Antibody Fv design against an HPr domain-containing protein

Target, an HPr domain-containing protein from Erysipelotrichales: MKEFTYTIKDPEGIHARPAGQVVAKAKEFECHTTLWADGNEYDLKKLLSVMGANVAKGDTVVIRTEGADEDKAEVALKKVFEDNL

Starting Fv, numbered sequentially along each chain: VH: QVQLVQSEAEVKKPGSSVKVSCKASGGTFSEYLISWVRQAPGQGLEWMGGIIPELGKANYAQKFQGRVTITADKSTSTAYMELSSLRSEDTAVYYCARPPDDLSPAYQTVLGYWGQGTLVTVSS VL: DIQMTQSPSSLSASVGDRVTITCRASQSISKSLNWYQQKPGKAPKLLIYAADKLQSGVPSRFSGSGSGTDFTLTISSLQPEDFATYYCQQDNSKTWTFGQGTKVEIK

Modelled complex:
Amino acid sequence: MKEFTYTIKDPEGIHARPAGQVVAKAKEFECHTTLWADGNEYDLKKLLSVMGANVAKGDTVVIRTEGADEDKAEVALKKVFEDNL
Amino acid sequence: QVQLVQSEAEVKKPGSSVKVSCKASGGTFSEYLISWVRQAPGQGLEWMGGIIPELGKANYAQKFQGRVTITADKSTSTAYMELSSLRSEDTAVYYCARPPDDLSPAYQTVLGYWGQGTLVTVSS
Amino acid sequence: DIQMTQSPSSLSASVGDRVTITCRASQSISKSLNWYQQKPGKAPKLLIYAADKLQSGVPSRFSGSGSGTDFTLTISSLQPEDFATYYCQQDNSKTWTFGQGTKVEIK
Repeated sequence: MKEFTYTIKDPEGIHARPAGQVVAKAKEFECHTTLWADGNEYDLKKLLSVMGANVAKGDTVVIRTEGADEDKAEVALKKVFEDNL
Repeated sequence: QVQLVQSEAEVKKPGSSVKVSCKASGGTFSEYLISWVRQAPGQGLEWMGGIIPELGKANYAQKFQGRVTITADKSTSTAYMELSSLRSEDTAVYYCARPPDDLSPAYQTVLGYWGQGTLVTVSS
Repeated sequence: DIQMTQSPSSLSASVGDRVTITCRASQSISKSLNWYQQKPGKAPKLLIYAADKLQSGVPSRFSGSGSGTDFTLTISSLQPEDFATYYCQQDNSKTWTFGQGTKVEIK
């Protein structure tokens, strides 16, 4: 299992555009990919799950990858967050 | 094949409200961002706001904040846009729109399917 | 809101001409820009999404380019059915905005 933390910089939080970018990237990997906010787990492969997390600017989330390609997924997801959130 | 069918044209007096409907058929509804866009005669397009029916929270363009209410009814696959305190400059064609099917989640914010438009005329 | 400015507001062209329309954003929107075509009395039609991706069913004479603040729609060889008004639209922010439109007319 791999994980990283990220503090959201986008002034509008995780809205439809960045949510879609994260979901699209997560779906490229076999492993289980999740976003954790306020003690709740959200599926990074499902747009409605990510949108429903209601993550705002300045919120800190934990991203977890667990499975065969977890190392590659962690690197790729970290880049997507840094580039778009 | 998804179709967005909007309610009939309306004539309204200044100060009143209008509620335009947008019914989806031939496809899914509740998981997509449904947008409302208007176009005054001879003018360009203005995005008014949108809603993801499953999530229930609408977002609005700043210009319309406080005058527009966007809602959805999942049971009838229908979105609604209500504009209050109508003025003559609100005379326009009002469109609903949603993303095309089968695009990557990264592109679910584009407006691929459009309703036929609803003309709202505001006159004394 | 992010302001979108199109240039030119209108142009006259002949069938076969290469047509270029530009769109400028008031701040960086990366590649979060879409192009629409609209004919009189009709709803807009999506042509290009994500700055440079051609929507299914759109002829290959249409292309888009750009990133950041400056974007271009190109029609490589104008056809009779291409006389219309073209709009850019940013979907980068939570609230979306259109350019004012570019009308392409017969010379």

The structures and effects described here are predictions from a model, and none has been checked by experiment.

1. The first swap is heavy-chain T28S, in CDR-H1, where Thr28 has no lasting contact with the target. It is predicted to be tolerated, with no gain, and is not kept. Ser28 is equally unengaged, which probably explains the result, although in this model light-chain Asn92 loses its side-chain hydrogen bond and packing with target Arg17.

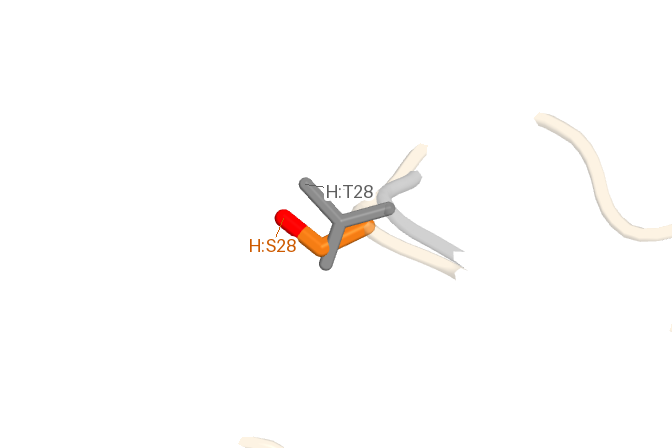
Heavy-chain T28S, with the old side chain gray and the new one orange; target residues, blue in the close-ups, are too distant to appear here. Dashes in these pictures mark polar contacts in a single prediction; some don't hold up in repeat predictions, and the text doesn't count them.

2. Light-chain N92Y changes a CDR-L3 asparagine that lies against target Arg17 and hydrogen-bonds to it through both backbone and side chain. The variant is predicted to bind better and becomes the best design so far. Tyr92 keeps the backbone bond and the packing, while the side-chain bond goes, as does a backbone bond between heavy-chain Ala106 and target Gly20. An aromatic ring offers arginine a broad, electron-rich face, which may outweigh these losses.

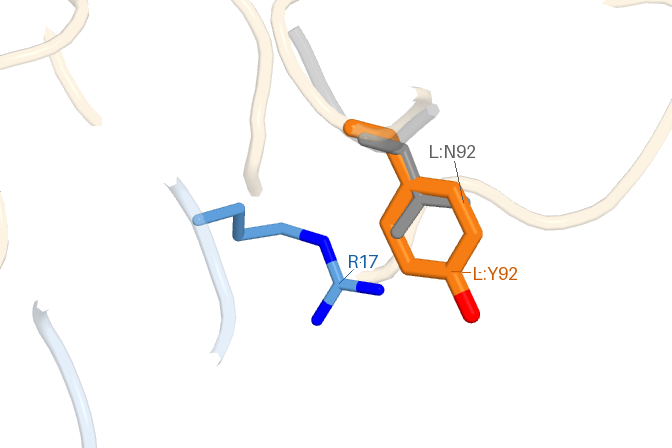
Light-chain N92Y beside target Arg17.

3. Heavy-chain T28S returns, now alongside light-chain Tyr92, with Thr28 still making no steady contact. Predicted binding is about the same, so threonine stays. Heavy-chain Ile52 picks up contact with target Met51, but the serine itself again finds no partner.

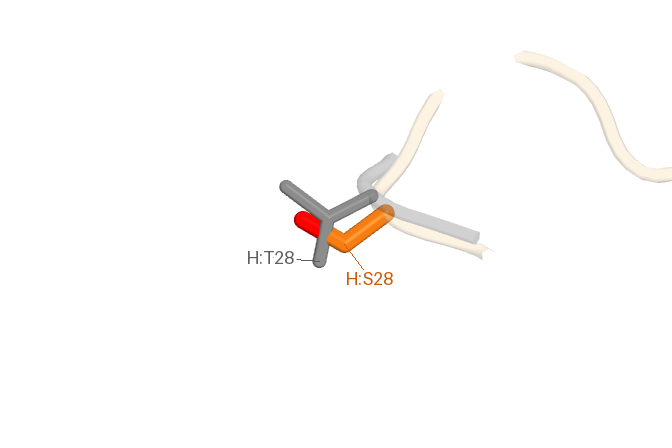
Heavy-chain T28S, with no target residue near enough to draw.

4. Heavy-chain L55Y replaces a CDR-H2 leucine that rests on target Leu48 and Met51. The swap is predicted to be very damaging and is dropped. The model cannot place this variant on the target reliably, so its contacts are uncertain. A long, rigid ring with a polar tip may not fit the hydrophobic spot that leucine occupies.

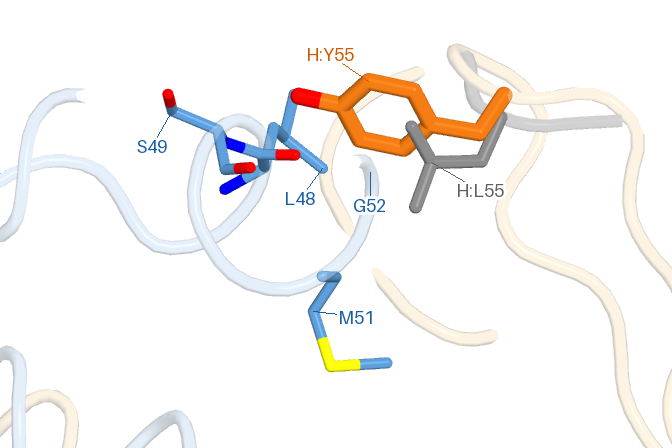
Heavy-chain L55Y laid onto the earlier design's pose, with target Leu48, Ser49, Met51 and Gly52.

5. Heavy-chain S104Y alters a CDR-H3 serine that only grazes target Ala24. This is expected to help, and it is carried forward. Tyr104 reaches target Leu47, probably covering hydrophobic surface that serine is too short to use. Other heavy-chain contacts appear too: Ile52 meets target Met51, Thr109 meets target Arg17, and the Ala106 backbone hydrogen-bonds to target Gln21.

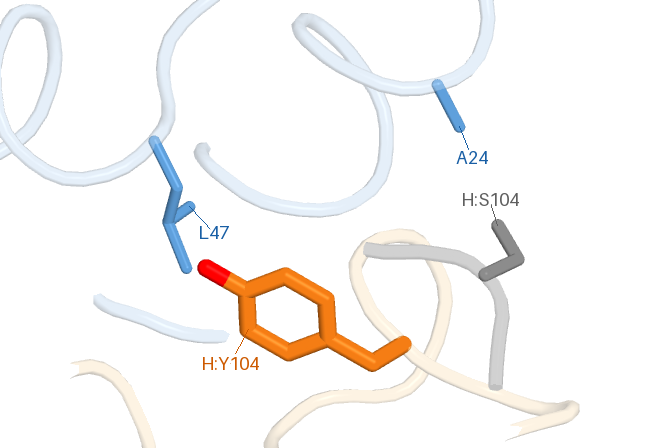
Heavy-chain S104Y with target Ala24 and Leu47.

6. In the same loop, heavy-chain A106N replaces the alanine whose backbone bonds to target Gln21. The variant is predicted to bind worse than the best design so far, and alanine stays. Asn106 leans on target Ala24 and no longer makes the backbone bond. The larger side chain may nudge the loop out of position.

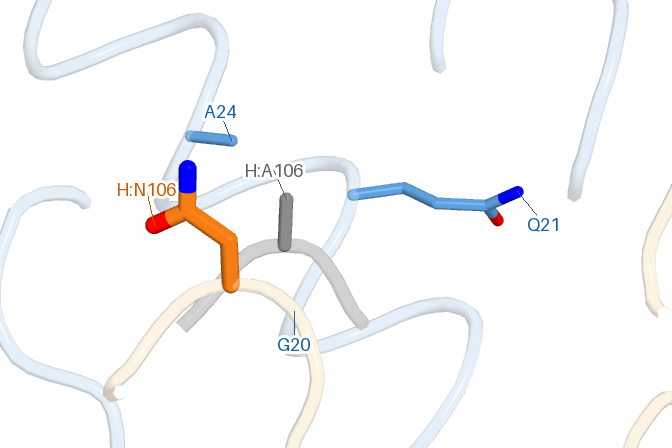
Heavy-chain A106N near target Gly20, Gln21 and Ala24.

7. Heavy-chain Q108N shortens a CDR-H3 glutamine that sits against target Ala16 and Leu47. Predicted to be advantageous, the swap joins the best design so far. Asn108 keeps these contacts and adds a hydrogen bond to the backbone of Ala16. Removing a methylene seems to set the amide at a suitable distance from the target's main chain.

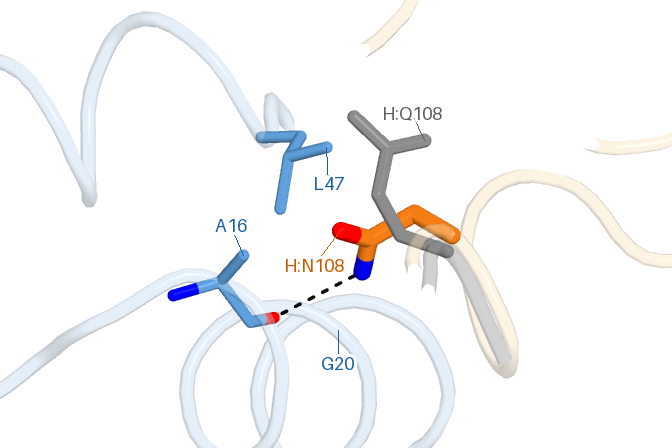
Heavy-chain Q108N among target Ala16, Gly20 and Leu47.

8. Heavy-chain Y107F removes the hydroxyl from a CDR-H3 tyrosine that just brushes target Gln21. Little change in binding is predicted, and tyrosine is retained. Phe107 has the same marginal contact, suggesting that the hydroxyl adds little to the interface.

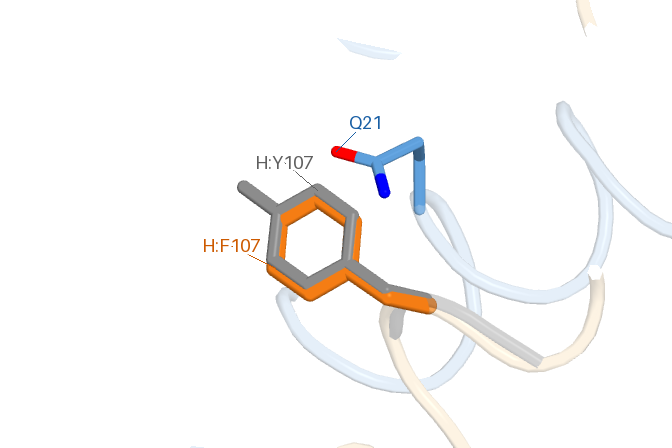
Heavy-chain Y107F next to target Gln21.

9. Heavy-chain L55D puts an acid in place of the CDR-H2 leucine, which now lies against target Leu48. The variant is predicted to bind far worse and is discarded. The binder shifts on the target, and Asp55 hardly reaches Leu48. Heavy-chain Glu31, Ile52 and Pro105 lose their contacts with target Leu48, Met51 and Leu47, respectively. Burying a charge against hydrocarbon is costly; together with round 4, this suggests a need for a nonpolar side chain of moderate size.

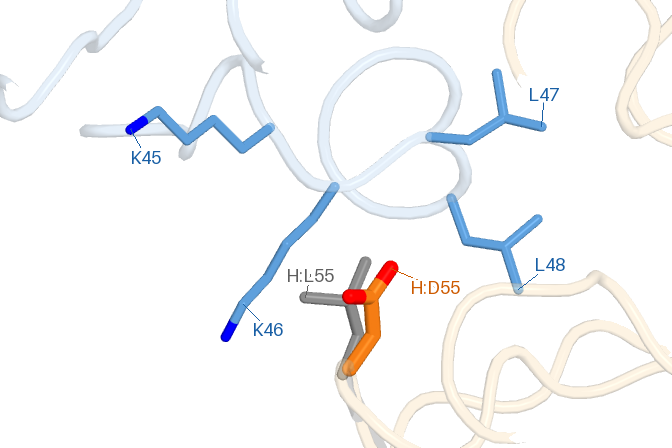
Heavy-chain L55D, with the old binder laid onto the new pose, near target Lys45, Lys46, Leu47 and Leu48.

10. Heavy-chain N108F replaces the asparagine that touches target Ala16 and Leu47 and bonds to the Ala16 backbone. This is expected to hurt, so Asn108 remains. The ring touches Ala16, Gly20 and Leu47 but cannot make the hydrogen bond. Heavy-chain Pro105 also comes away from target Leu47, and Thr109 from target Arg17, so the extra bulk probably displaces its neighbours in the loop.

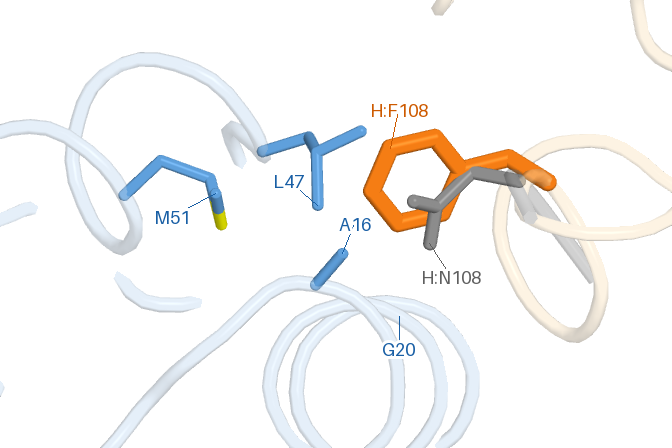
Heavy-chain N108F with target Ala16, Gly20, Leu47 and Met51.

11. Heavy-chain N108L exchanges the same asparagine, bonded to target Ala16 and touching Leu47, for a nonpolar residue of similar size. The variant is predicted to bind worse and is set aside. Leu108 still meets both target residues, but the hydrogen bond is gone and heavy-chain Pro105 loses contact with Leu47. Hydrophobic packing alone apparently cannot stand in for the amide.

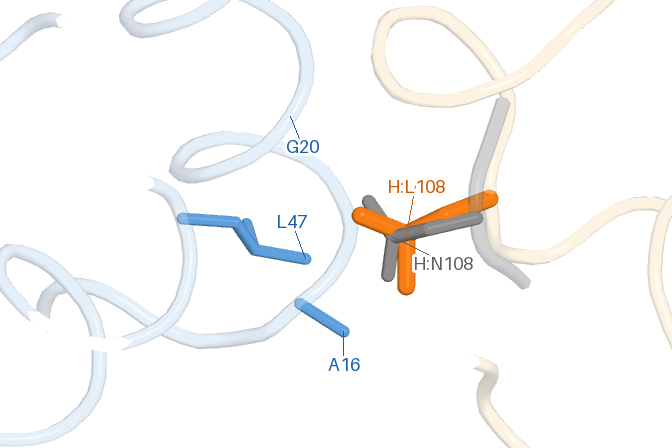
Heavy-chain N108L with target Ala16, Gly20 and Leu47.

12. Heavy-chain I52V trims a CDR-H2 isoleucine that contacts target Met51. The swap is predicted to be tolerated, leaving the best design so far unchanged. Val52 only skims target Leu48 and Met51, so close packing from this position appears to be dispensable.

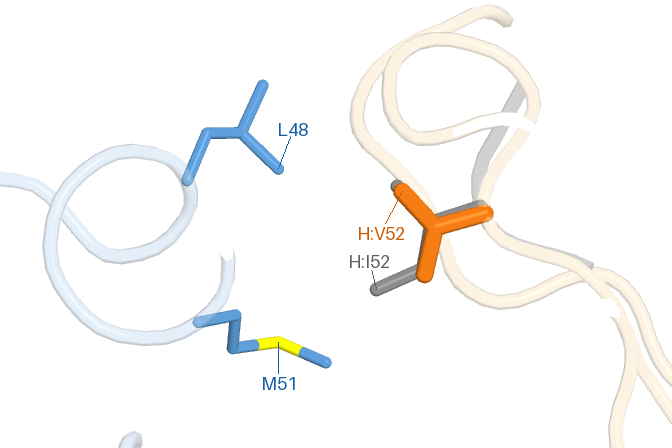
Heavy-chain I52V facing target Leu48 and Met51.

13. Light-chain Y92F takes the hydroxyl off the tyrosine that lies against target Arg17 and bonds to it through the backbone. Predicted binding holds level, and Tyr92 is kept. Phe92 preserves both interactions, which points to the ring as the likely source of the gain in round 2.

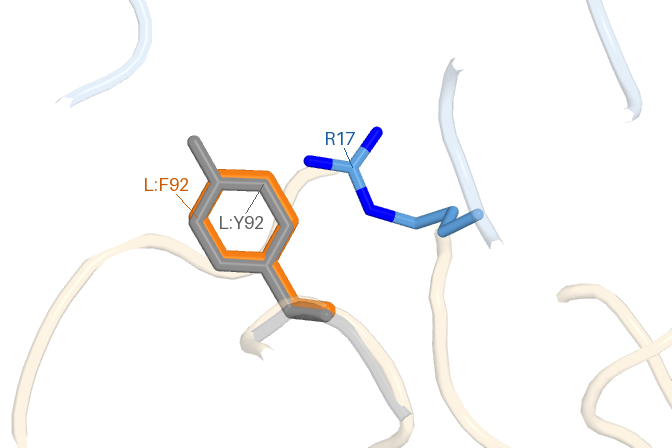
Light-chain Y92F beside target Arg17.

14. Heavy-chain P105K replaces a CDR-H3 proline nestled against target Val23 and Leu47. It is predicted to be severely damaging, and proline stays. Lys105 brings a positive charge close to target Lys27, and heavy-chain Tyr104 loses contact with Leu47. Repulsion is a likely cause, though the loss of proline's nonpolar contacts and backbone rigidity may also contribute.

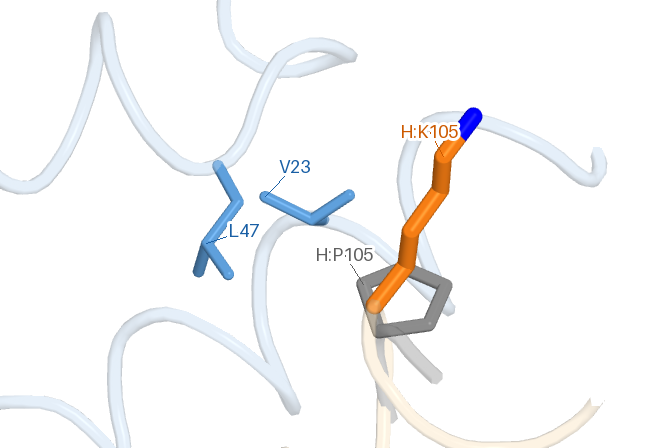
Heavy-chain P105K with target Val23 and Leu47.

15. Heavy-chain N108Y again changes the asparagine that contacts target Ala16 and Leu47 and bonds to the Ala16 backbone. This variant is predicted to bind far worse and is not kept. Tyr108 also bonds to that backbone and touches Ala16, Gly20 and Leu47. As with phenylalanine, however, heavy-chain Pro105 and Thr109 lose target Leu47 and Arg17, so a hydrogen bond seems unable to offset the bulk. The contacts do not explain why tyrosine fares worse than phenylalanine.

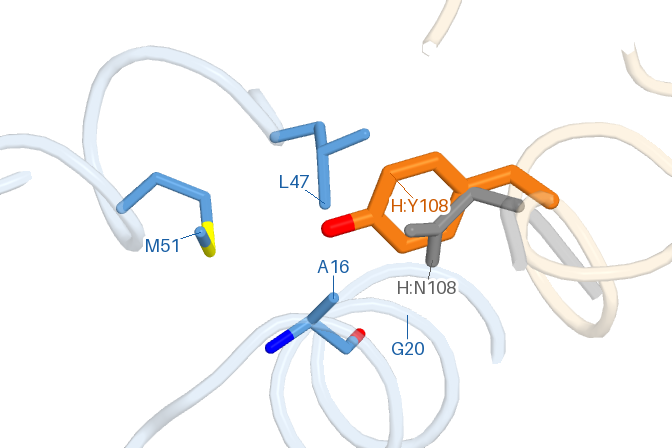
Heavy-chain N108Y among target Ala16, Gly20, Leu47 and Met51.

16. Heavy-chain Y104F removes the hydroxyl from the CDR-H3 ring that rests on target Leu47. This is expected neither to help nor to hurt, and tyrosine remains. Phe104 still covers Leu47, although heavy-chain Ile52 slips off target Met51. The ring probably supplies most of this position's benefit.

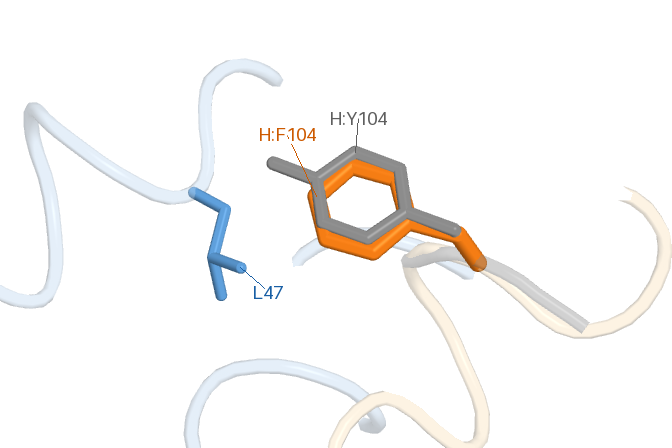
Heavy-chain Y104F against target Leu47.

17. Light-chain S93P changes a CDR-L3 serine in only faint contact with target Glu12 and His15. The swap is predicted to be damaging and is dropped. Pro93 makes the same faint contacts, so these do not account for the result. Proline may constrain the backbone between light-chain Tyr92 and Lys94, both of which bond to the target through their main chains.

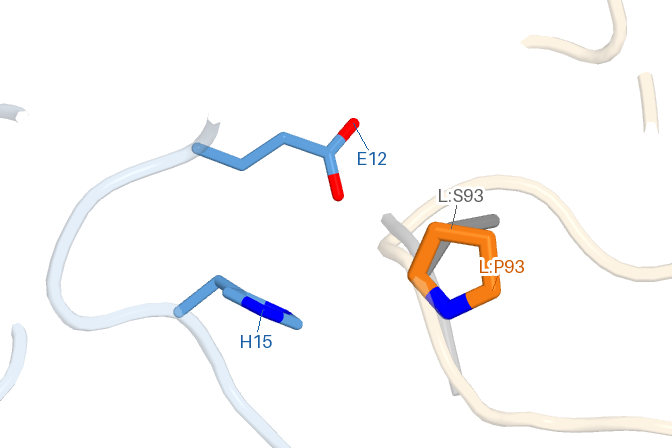
Light-chain S93P near target Glu12 and His15.

The best design overall combines light-chain N92Y with heavy-chain S104Y+Q108N. It is predicted to bind far better than the starting Fv, and its interface is modelled with confidence.

Final sequence: VH: QVQLVQSEAEVKKPGSSVKVSCKASGGTFSEYLISWVRQAPGQGLEWMGGIIPELGKANYAQKFQGRVTITADKSTSTAYMELSSLRSEDTAVYYCARPPDDLYPAYNTVLGYWGQGTLVTVSS VL: DIQMTQSPSSLSASVGDRVTITCRASQSISKSLNWYQQKPGKAPKLLIYAADKLQSGVPSRFSGSGSGTDFTLTISSLQPEDFATYYCQQDYSKTWTFGQGTKVEIK

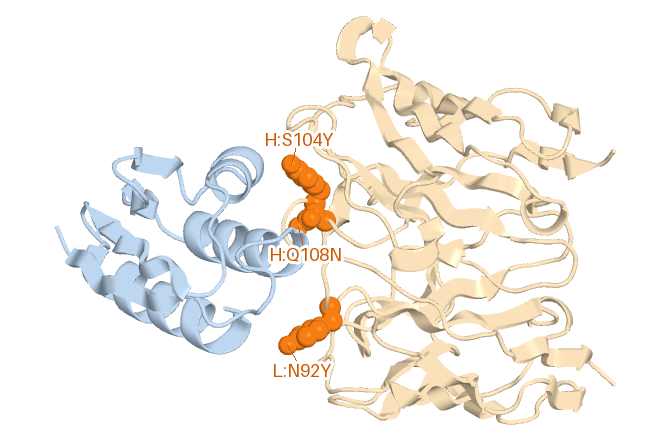
The whole final complex, with the target pale blue, the binder pale orange and the side chains that differ from the start as orange spheres.

The predictions favor a binder that covers the target's hydrophobic Leu47 and Leu48 while hydrogen-bonding around Ala16 and Arg17. Heavy-chain CDR-H3 carries much of this interface. It does best with an aromatic ring at 104 on target Leu47, proline at 105 against target Val23 and Leu47, and a small alanine at 106, whose backbone bonds to target Gln21. Position 108 favors asparagine, which is compact and can bond to the target's Ala16 backbone, with heavy-chain Thr109 alongside on Ala16 and Arg17.

Outside that loop, the models favor leucine at heavy-chain 55 against target Leu48, and tyrosine or phenylalanine at light-chain 92 against target Arg17. Heavy-chain Glu31 and Glu54 also touch Leu48, and light-chain Lys94 meets target Glu12 and His15, but their preferences are untested. Conservative swaps at heavy-chain 28, 52 and 107 make little predicted difference.

In the heavy chain, the predictions argue against an acid or a large ring at 55, a positive charge at 105 near target Lys27, asparagine at 106, and aromatic or purely nonpolar side chains at 108. In the light chain, they disfavor proline at 93.